# Refining a minibinder against a Thiothrix DUF4129 protein

The target is a DUF4129 domain-containing protein from Thiothrix, and the sequence used may represent only one domain of it. Its binding site is mostly helical and rich in positively charged side chains, with exposed leucine among them.

Target sequence: MTPRREREALEHQLYRRFCAALAKRGVLREPGDAPGVFAAQAAEALPAVAGVIREFTQVYEGICYAPSADGQQATRRLKALLGKLR

Starting binder, 86 residues: MREEAVRELREILEELEREARENPDPDIRELYEDFRDNYEEMVHAVREDPEELRDLREYYRLLFNEQYKDNPTVRRIIEKILRALS

The starting binder faced the site with its second and third helices. Helix 2 offered acidic side chains to the target's Arg17, Arg76, Lys79 and Arg86, while helix 3 lay across the target's Leu10, Gln13 and Leu14.

All structures and binding effects described here were predicted by computation, not measured. Each trial made substitutions in the baseline, meaning the best binder up to that point, and was judged against it.

## Trial 1: Arg54 to Met and Leu62 to Phe

Both positions lay in binder helix 3, where Arg54 had no lasting target contact and Leu62 rested against the target's Leu10. The predicted effect was negative, and the baseline stayed. The variant could not be placed reliably on the target. Phenylalanine may have been too bulky, but either substitution could have been responsible.

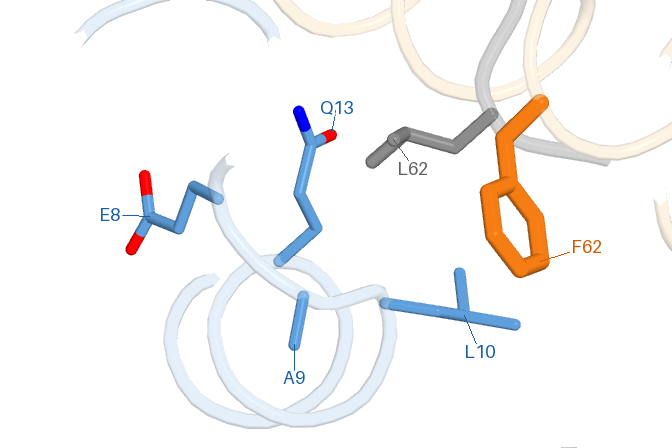
Leu62 to Phe near target Ala9, Leu10 and Gln13, with the old side chain gray, the new one orange and target residues blue. These views use one predicted model apiece and draw its polar contacts as dashes; the discussion ignores those that don't recur across predictions.

## Trial 2: Asp34 to Gln and Gln67 to Met

The binder's Asp34, in helix 2, only grazed target Lys79, while Gln67, in helix 3, lay against target Leu10. The pair had a strongly negative predicted effect and was discarded. No dependable binding position emerged. Losing an acid near a lysine or losing glutamine's hydrogen-bonding amide might each have mattered.

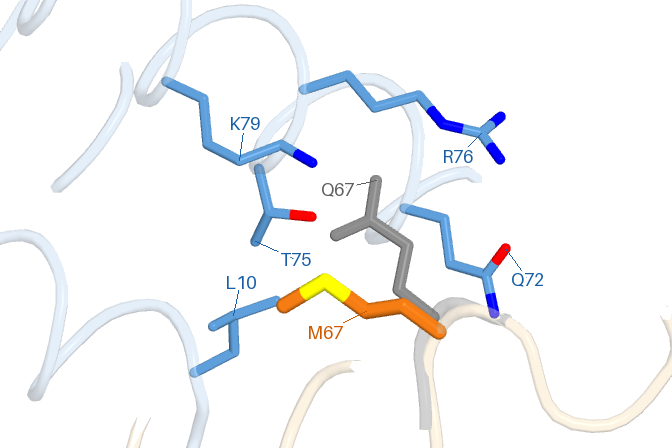
Gln67 to Met with target Leu10, Gln72 and Thr75.

## Trial 3: Asn38 to Asp

Asn38, in binder helix 2, hydrogen-bonded to target Arg86. The predicted effect was positive, making this variant the baseline.

Asp38 formed salt bridges with target Arg17 and Arg86. Aspartate has nearly the shape of asparagine, so it probably supplied a complementary charge without needing more room. Elsewhere, binder Asp34 took over the salt bridge to target Lys79 from Glu30, and binder Glu41 released target Arg17. Binder Gln67 gained hydrogen bonds to target Gln72 and Thr75.

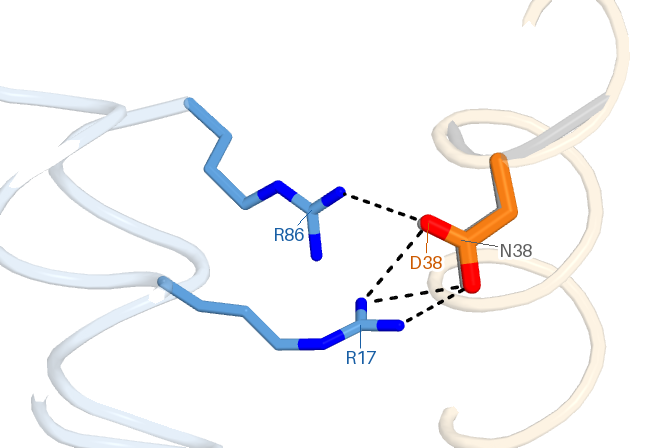
Asn38 to Asp with target Arg17 and Arg86.

## Trial 4: Leu62 to Phe and Leu63 to Met

These neighboring binder leucines both pressed against target Leu10, with Leu62 also reaching Gln13 and Leu63 reaching Lys79. A large negative effect was predicted, and neither substitution was kept. The binding arrangement became uncertain. Both replacements were hydrophobic, which suggests that shape mattered here as well as greasiness.

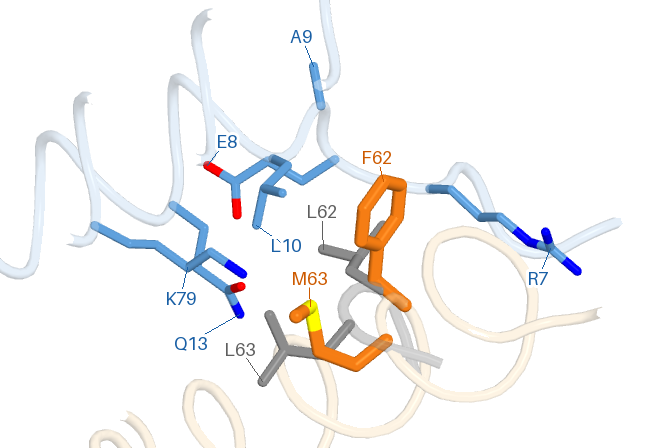
Leu62 to Phe and Leu63 to Met with target Leu10, Gln13 and Lys79.

## Trial 5: Tyr59 to Met and Gln67 to Asn

Tyr59, in binder helix 3, covered target Leu10, Gln13, Leu14 and Arg17. Binder Gln67 touched target Leu10 and hydrogen-bonded to Gln72 and Thr75. The predicted effect was sharply negative, so the baseline held. No convincing complex was obtained, perhaps because methionine lacks a broad ring, asparagine has less reach, or both.

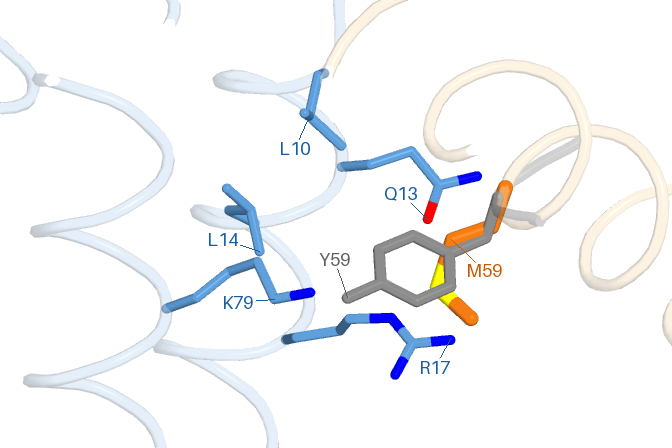
Tyr59 to Met with target Leu10, Gln13, Leu14 and Arg17.

## Trial 6: Glu52 to Lys and Phe64 to Arg

Neither of these helix 3 residues maintained contact with the target. Together the substitutions had a positive predicted effect, and both entered the baseline. Lys52 and Arg64 also stayed clear of the target, so contacts did not explain the gain. An effect on the binder's own fold or surface is possible, but neither substitution can be credited alone.

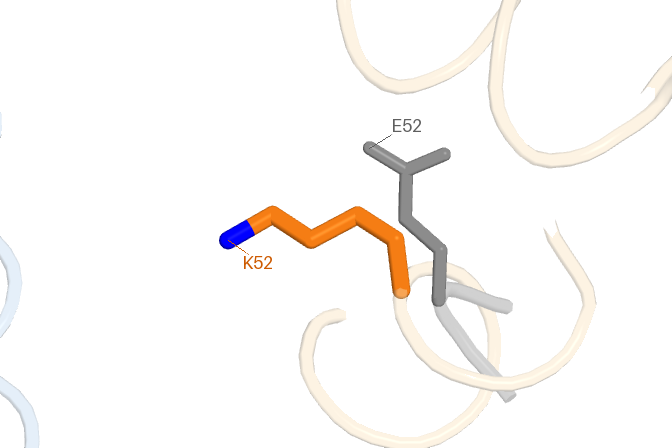
Glu52 to Lys, with no target residue near enough to be drawn.

## Trial 7: Leu62 to Ser

The binder's Leu62 sat against target Leu10. For this single substitution the predicted effect was strongly negative, and leucine was retained. The variant had no reliable placement. Serine is small and polar, and probably left the target's leucine without a hydrophobic partner.

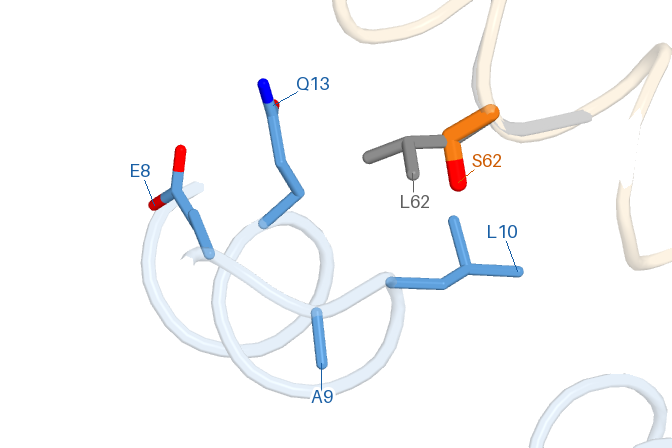
Leu62 to Ser with target Ala9, Leu10 and Gln13.

## Trial 8: Leu63 to Ile and Tyr68 to His

In binder helix 3, Leu63 touched target Leu10 and Lys79, and Tyr68 hydrogen-bonded to that same lysine. The predicted effect proved negative, leaving the baseline unchanged. Ile63 kept only the Leu10 contact, and His68 merely brushed target Arg76. Binder Glu30 and Gln67 picked up contacts with Lys79, but apparently could not make up the difference.

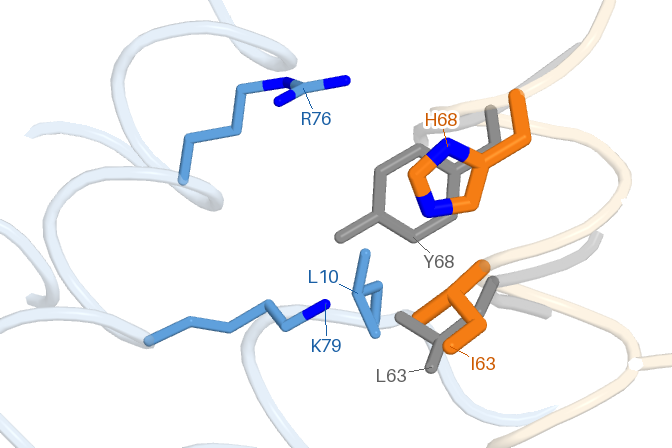
Leu63 to Ile and Tyr68 to His with target Leu10, Arg76 and Lys79.

## Trial 9: Asp55 to Gln

Asp55, in binder helix 3, formed a salt bridge with target Arg16 and a backbone hydrogen bond with target Gln13. Its replacement had a large negative predicted effect and was dropped. The binder's position on the target became unclear. Glutamine is longer and uncharged, so the lost pairing with Arg16 was a likely cause.

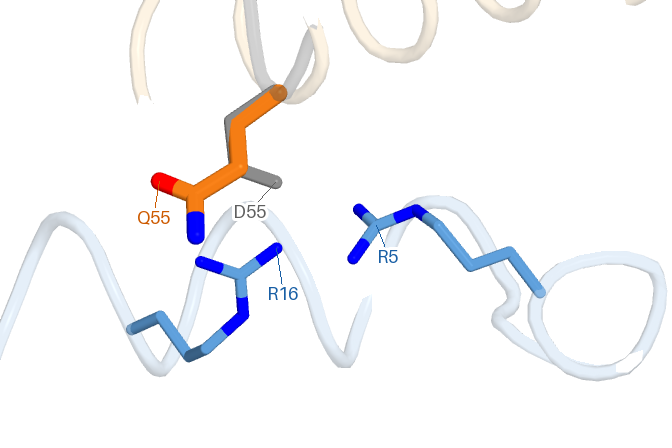
Asp55 to Gln with target Arg5 and Arg16.

## Trial 10: Glu58 to Phe and Leu63 to Phe

Glu58, in binder helix 3, skimmed target Gln13, while Leu63 lay against target Leu10 and Lys79. The prediction was for a strongly negative effect, and the baseline remained. No trustworthy complex resulted. The added rings may have crowded the interface, although their separate roles were unresolved.

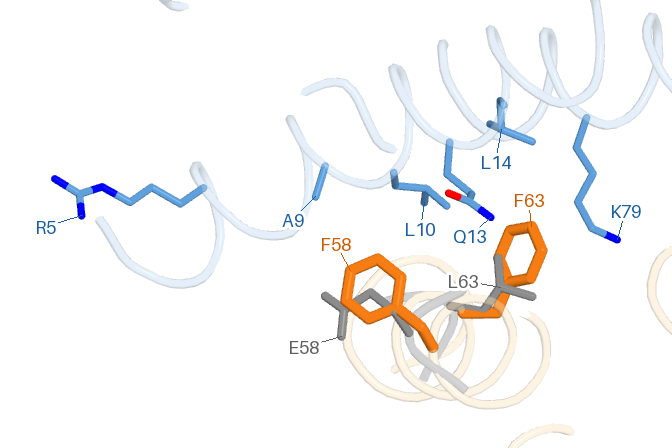
Glu58 to Phe and Leu63 to Phe with target Leu10, Gln13 and Lys79.

## Trial 11: Glu66 to Val

Glu66, in binder helix 3, made a backbone hydrogen bond with target Gln72. The predicted effect was strongly positive, and Val66 joined the baseline.

Valine nestled against target Glu6, Arg7 and Leu10. Binder Leu62 gained contact with Glu6, and binder Gln67 settled against target Gln72 while losing its hydrogen bond to Thr75. Valine probably extended the hydrophobic patch around Leu10, since even charged residues offer carbon-rich stems to pack against. Removing an acid near Glu6 may also have relieved repulsion.

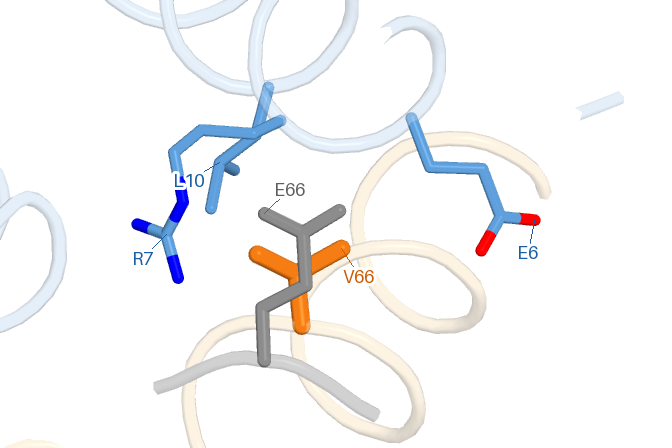
Glu66 to Val with target Glu6, Arg7 and Leu10.

## Trial 12: Asp38 to Glu

The binder's Asp38 paired with target Arg17 and Arg86. Lengthening it gave a negative predicted effect, so aspartate stayed. Glu38 preserved those salt bridges, and the contact shifts elsewhere offered no clear explanation. With asparagine and glutamate each ranking below aspartate, the position seemed to favor a side chain both short and charged.

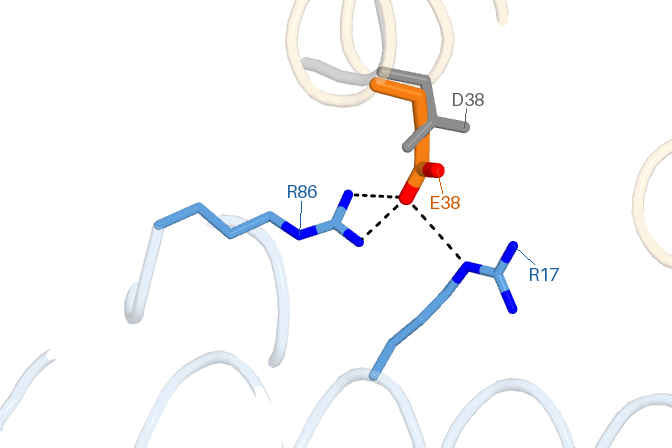
Asp38 to Glu with target Arg17 and Arg86.

## Trial 13: Arg61 to Lys

Arg61, in binder helix 3, formed a salt bridge with target Glu6. The predicted effect was neutral, and the baseline kept its arginine. Lys61 made no persistent target contact, but binder Asn65 gained a hydrogen bond to Glu6. Either that bond compensated or the salt bridge had contributed little.

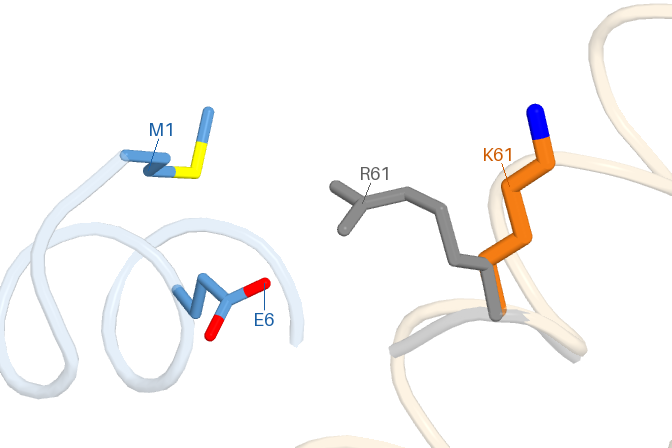
Arg61 to Lys with target Met1 and Glu6.

## Trial 14: Arg61 to His and Leu62 to Tyr

Binder Arg61 paired with target Glu6, and binder Leu62 lay against Glu6, Ala9 and Leu10. The predicted effect was heavily negative, and the pair was rejected. The variant found no well-defined position. Trial 13 had suggested that the salt bridge was dispensable, making the bulky tyrosine the likelier cause, though it was never tested alone.

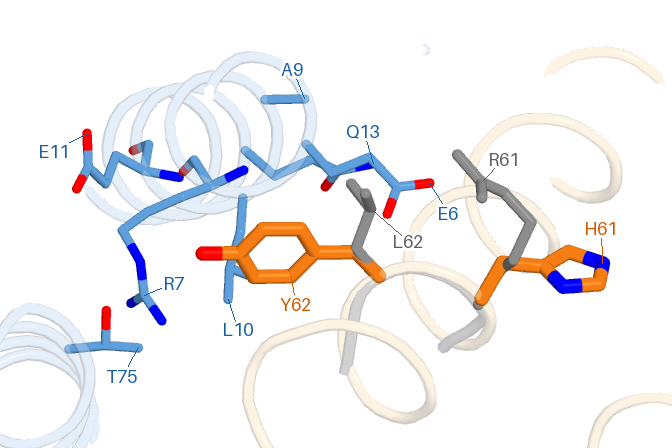
Arg61 to His and Leu62 to Tyr with target Glu6, Ala9 and Leu10.

## Trial 15: Tyr68 to His

The binder's Tyr68 hydrogen-bonded to target Lys79. Made on its own, this substitution had a negative predicted effect and was not adopted. His68 lost steady contact with the target, probably because histidine cannot reach as far as tyrosine's hydroxyl. Binder Asp38 also lost its salt bridge to target Arg86.

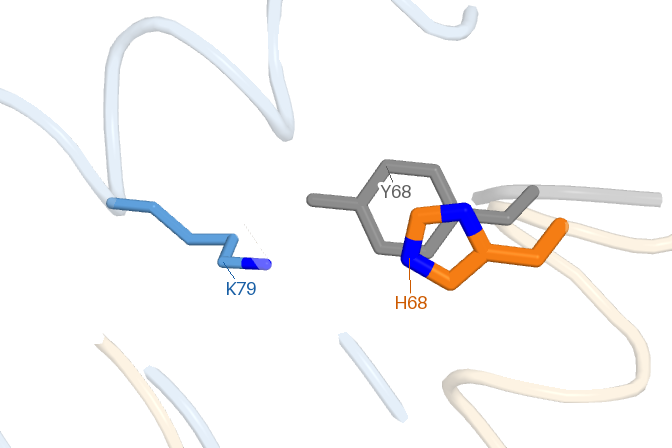
Tyr68 to His with target Lys79.

## Trial 16: Asp34 to Glu

Binder Asp34 formed a salt bridge with target Lys79. The predicted effect was negligible, and the baseline continued with aspartate. Glu34 kept that pairing and also reached target Arg17, while binder Glu30, Asp55 and Gln67 each gave up a contact. This position appeared to accept either acid, and an added salt bridge did not guarantee a better design.

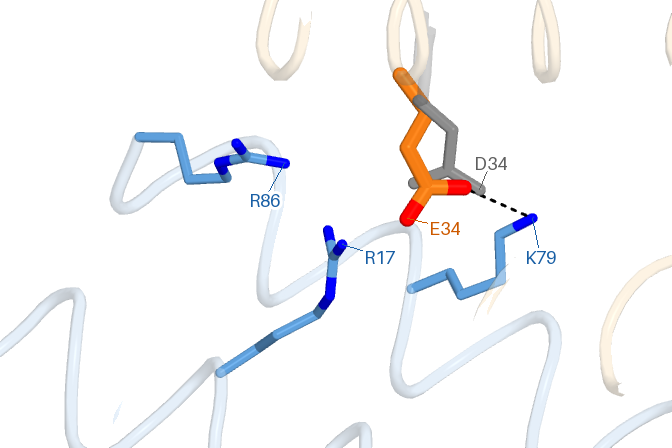
Asp34 to Glu with target Arg17, Lys79 and Arg86.

## Trial 17: Glu58 to Ile

The binder's Glu58 made only glancing contact with target Gln13. A negative effect was predicted, so glutamate remained. Ile58 was just as marginal a contact, while binder Asp55 lost its backbone hydrogen bond with Gln13 and Tyr59 lost its packing there. The branched side chain may have disturbed its neighbors without finding a hydrophobic partner.

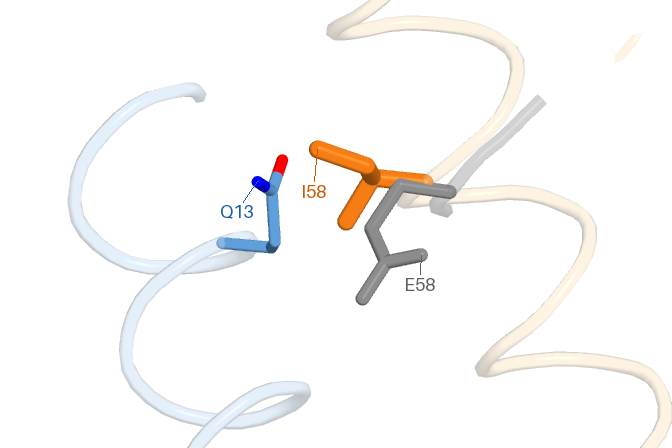
Glu58 to Ile with target Gln13.

## Trial 18: Leu63 to Val

In this baseline, binder Leu63 touched target Leu10 and Lys79 only lightly. The predicted effect was negative, and valine was set aside. Val63 made similarly faint contacts, but binder Tyr68 lost its hydrogen bond to Lys79 and binder Gln67 loosened from target Gln72. Leucine may have helped hold those neighbors in place.

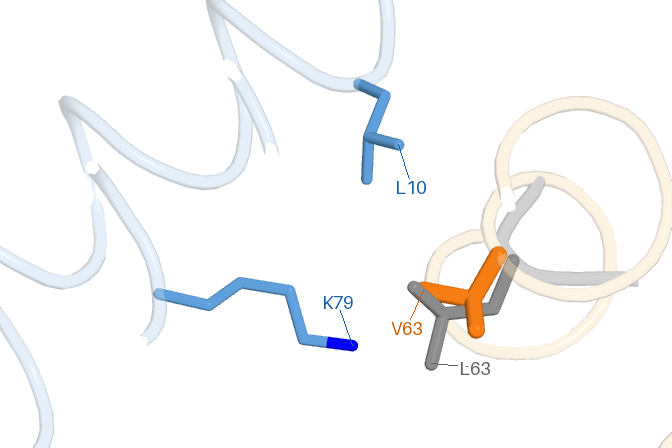
Leu63 to Val with target Leu10 and Lys79.

## Trial 19: Tyr59 to Arg

The binder's Tyr59 spanned target Leu10, Gln13, Leu14 and Arg17. The substitution had a strongly negative predicted effect and was not carried forward. No credible binding arrangement remained. Like methionine in trial 5, arginine lacks the aromatic ring that probably suited this surface, and it would also bring positive charge close to Arg17.

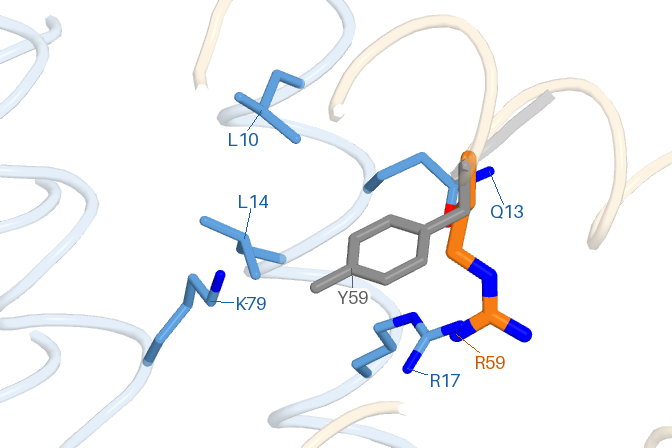
Tyr59 to Arg with target Leu10, Gln13, Leu14 and Arg17.

## The resulting design

The best binder was the baseline established in trial 11, carrying Asn38 to Asp, Glu52 to Lys, Phe64 to Arg and Glu66 to Val. Its predicted effect relative to the start was strongly positive, and its interface was modelled with confidence.

Final binder: MREEAVRELREILEELEREARENPDPDIRELYEDFRDDYEEMVHAVREDPEKLRDLREYYRLLRNVQYKDNPTVRRIIEKILRALS

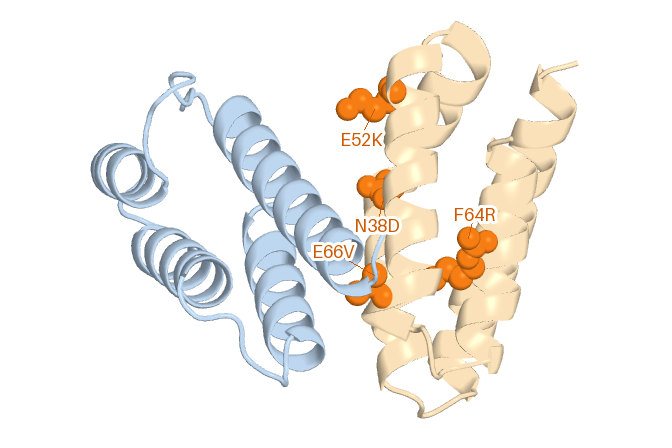
The final complex, with the target pale blue, the binder pale orange and side chains that differ from the start as orange spheres.

## What this target wants from a binder

The predictions favored a closely fitted hydrophobic patch around target Leu10, built from the binder's aromatic Tyr59, medium-sized Leu62 and compact Val66. Leucine at binder position 63 appeared to support this patch.

Around it, they favored acids facing the target's basic residues. Binder Asp38 met Arg17 and Arg86, Asp55 met Arg16, and either aspartate or glutamate at position 34 met Lys79. Binder Asp27 and Glu30 paired with target Arg76 but were never varied. The long polar side chains of binder Gln67 and Tyr68 completed the interface at target Gln72 and Lys79, respectively. Lys52 and Arg64 were favored as a pair despite lying outside the binder's contact surface.

The predictions argued against serine at binder position 62, arginine at 59, glutamine at 55, a longer acid at 38, isoleucine at 58, valine at 63 and histidine at 68. Aromatic rings at 62 or 63 and replacements for Gln67 also fared poorly, though they were only tried alongside other substitutions.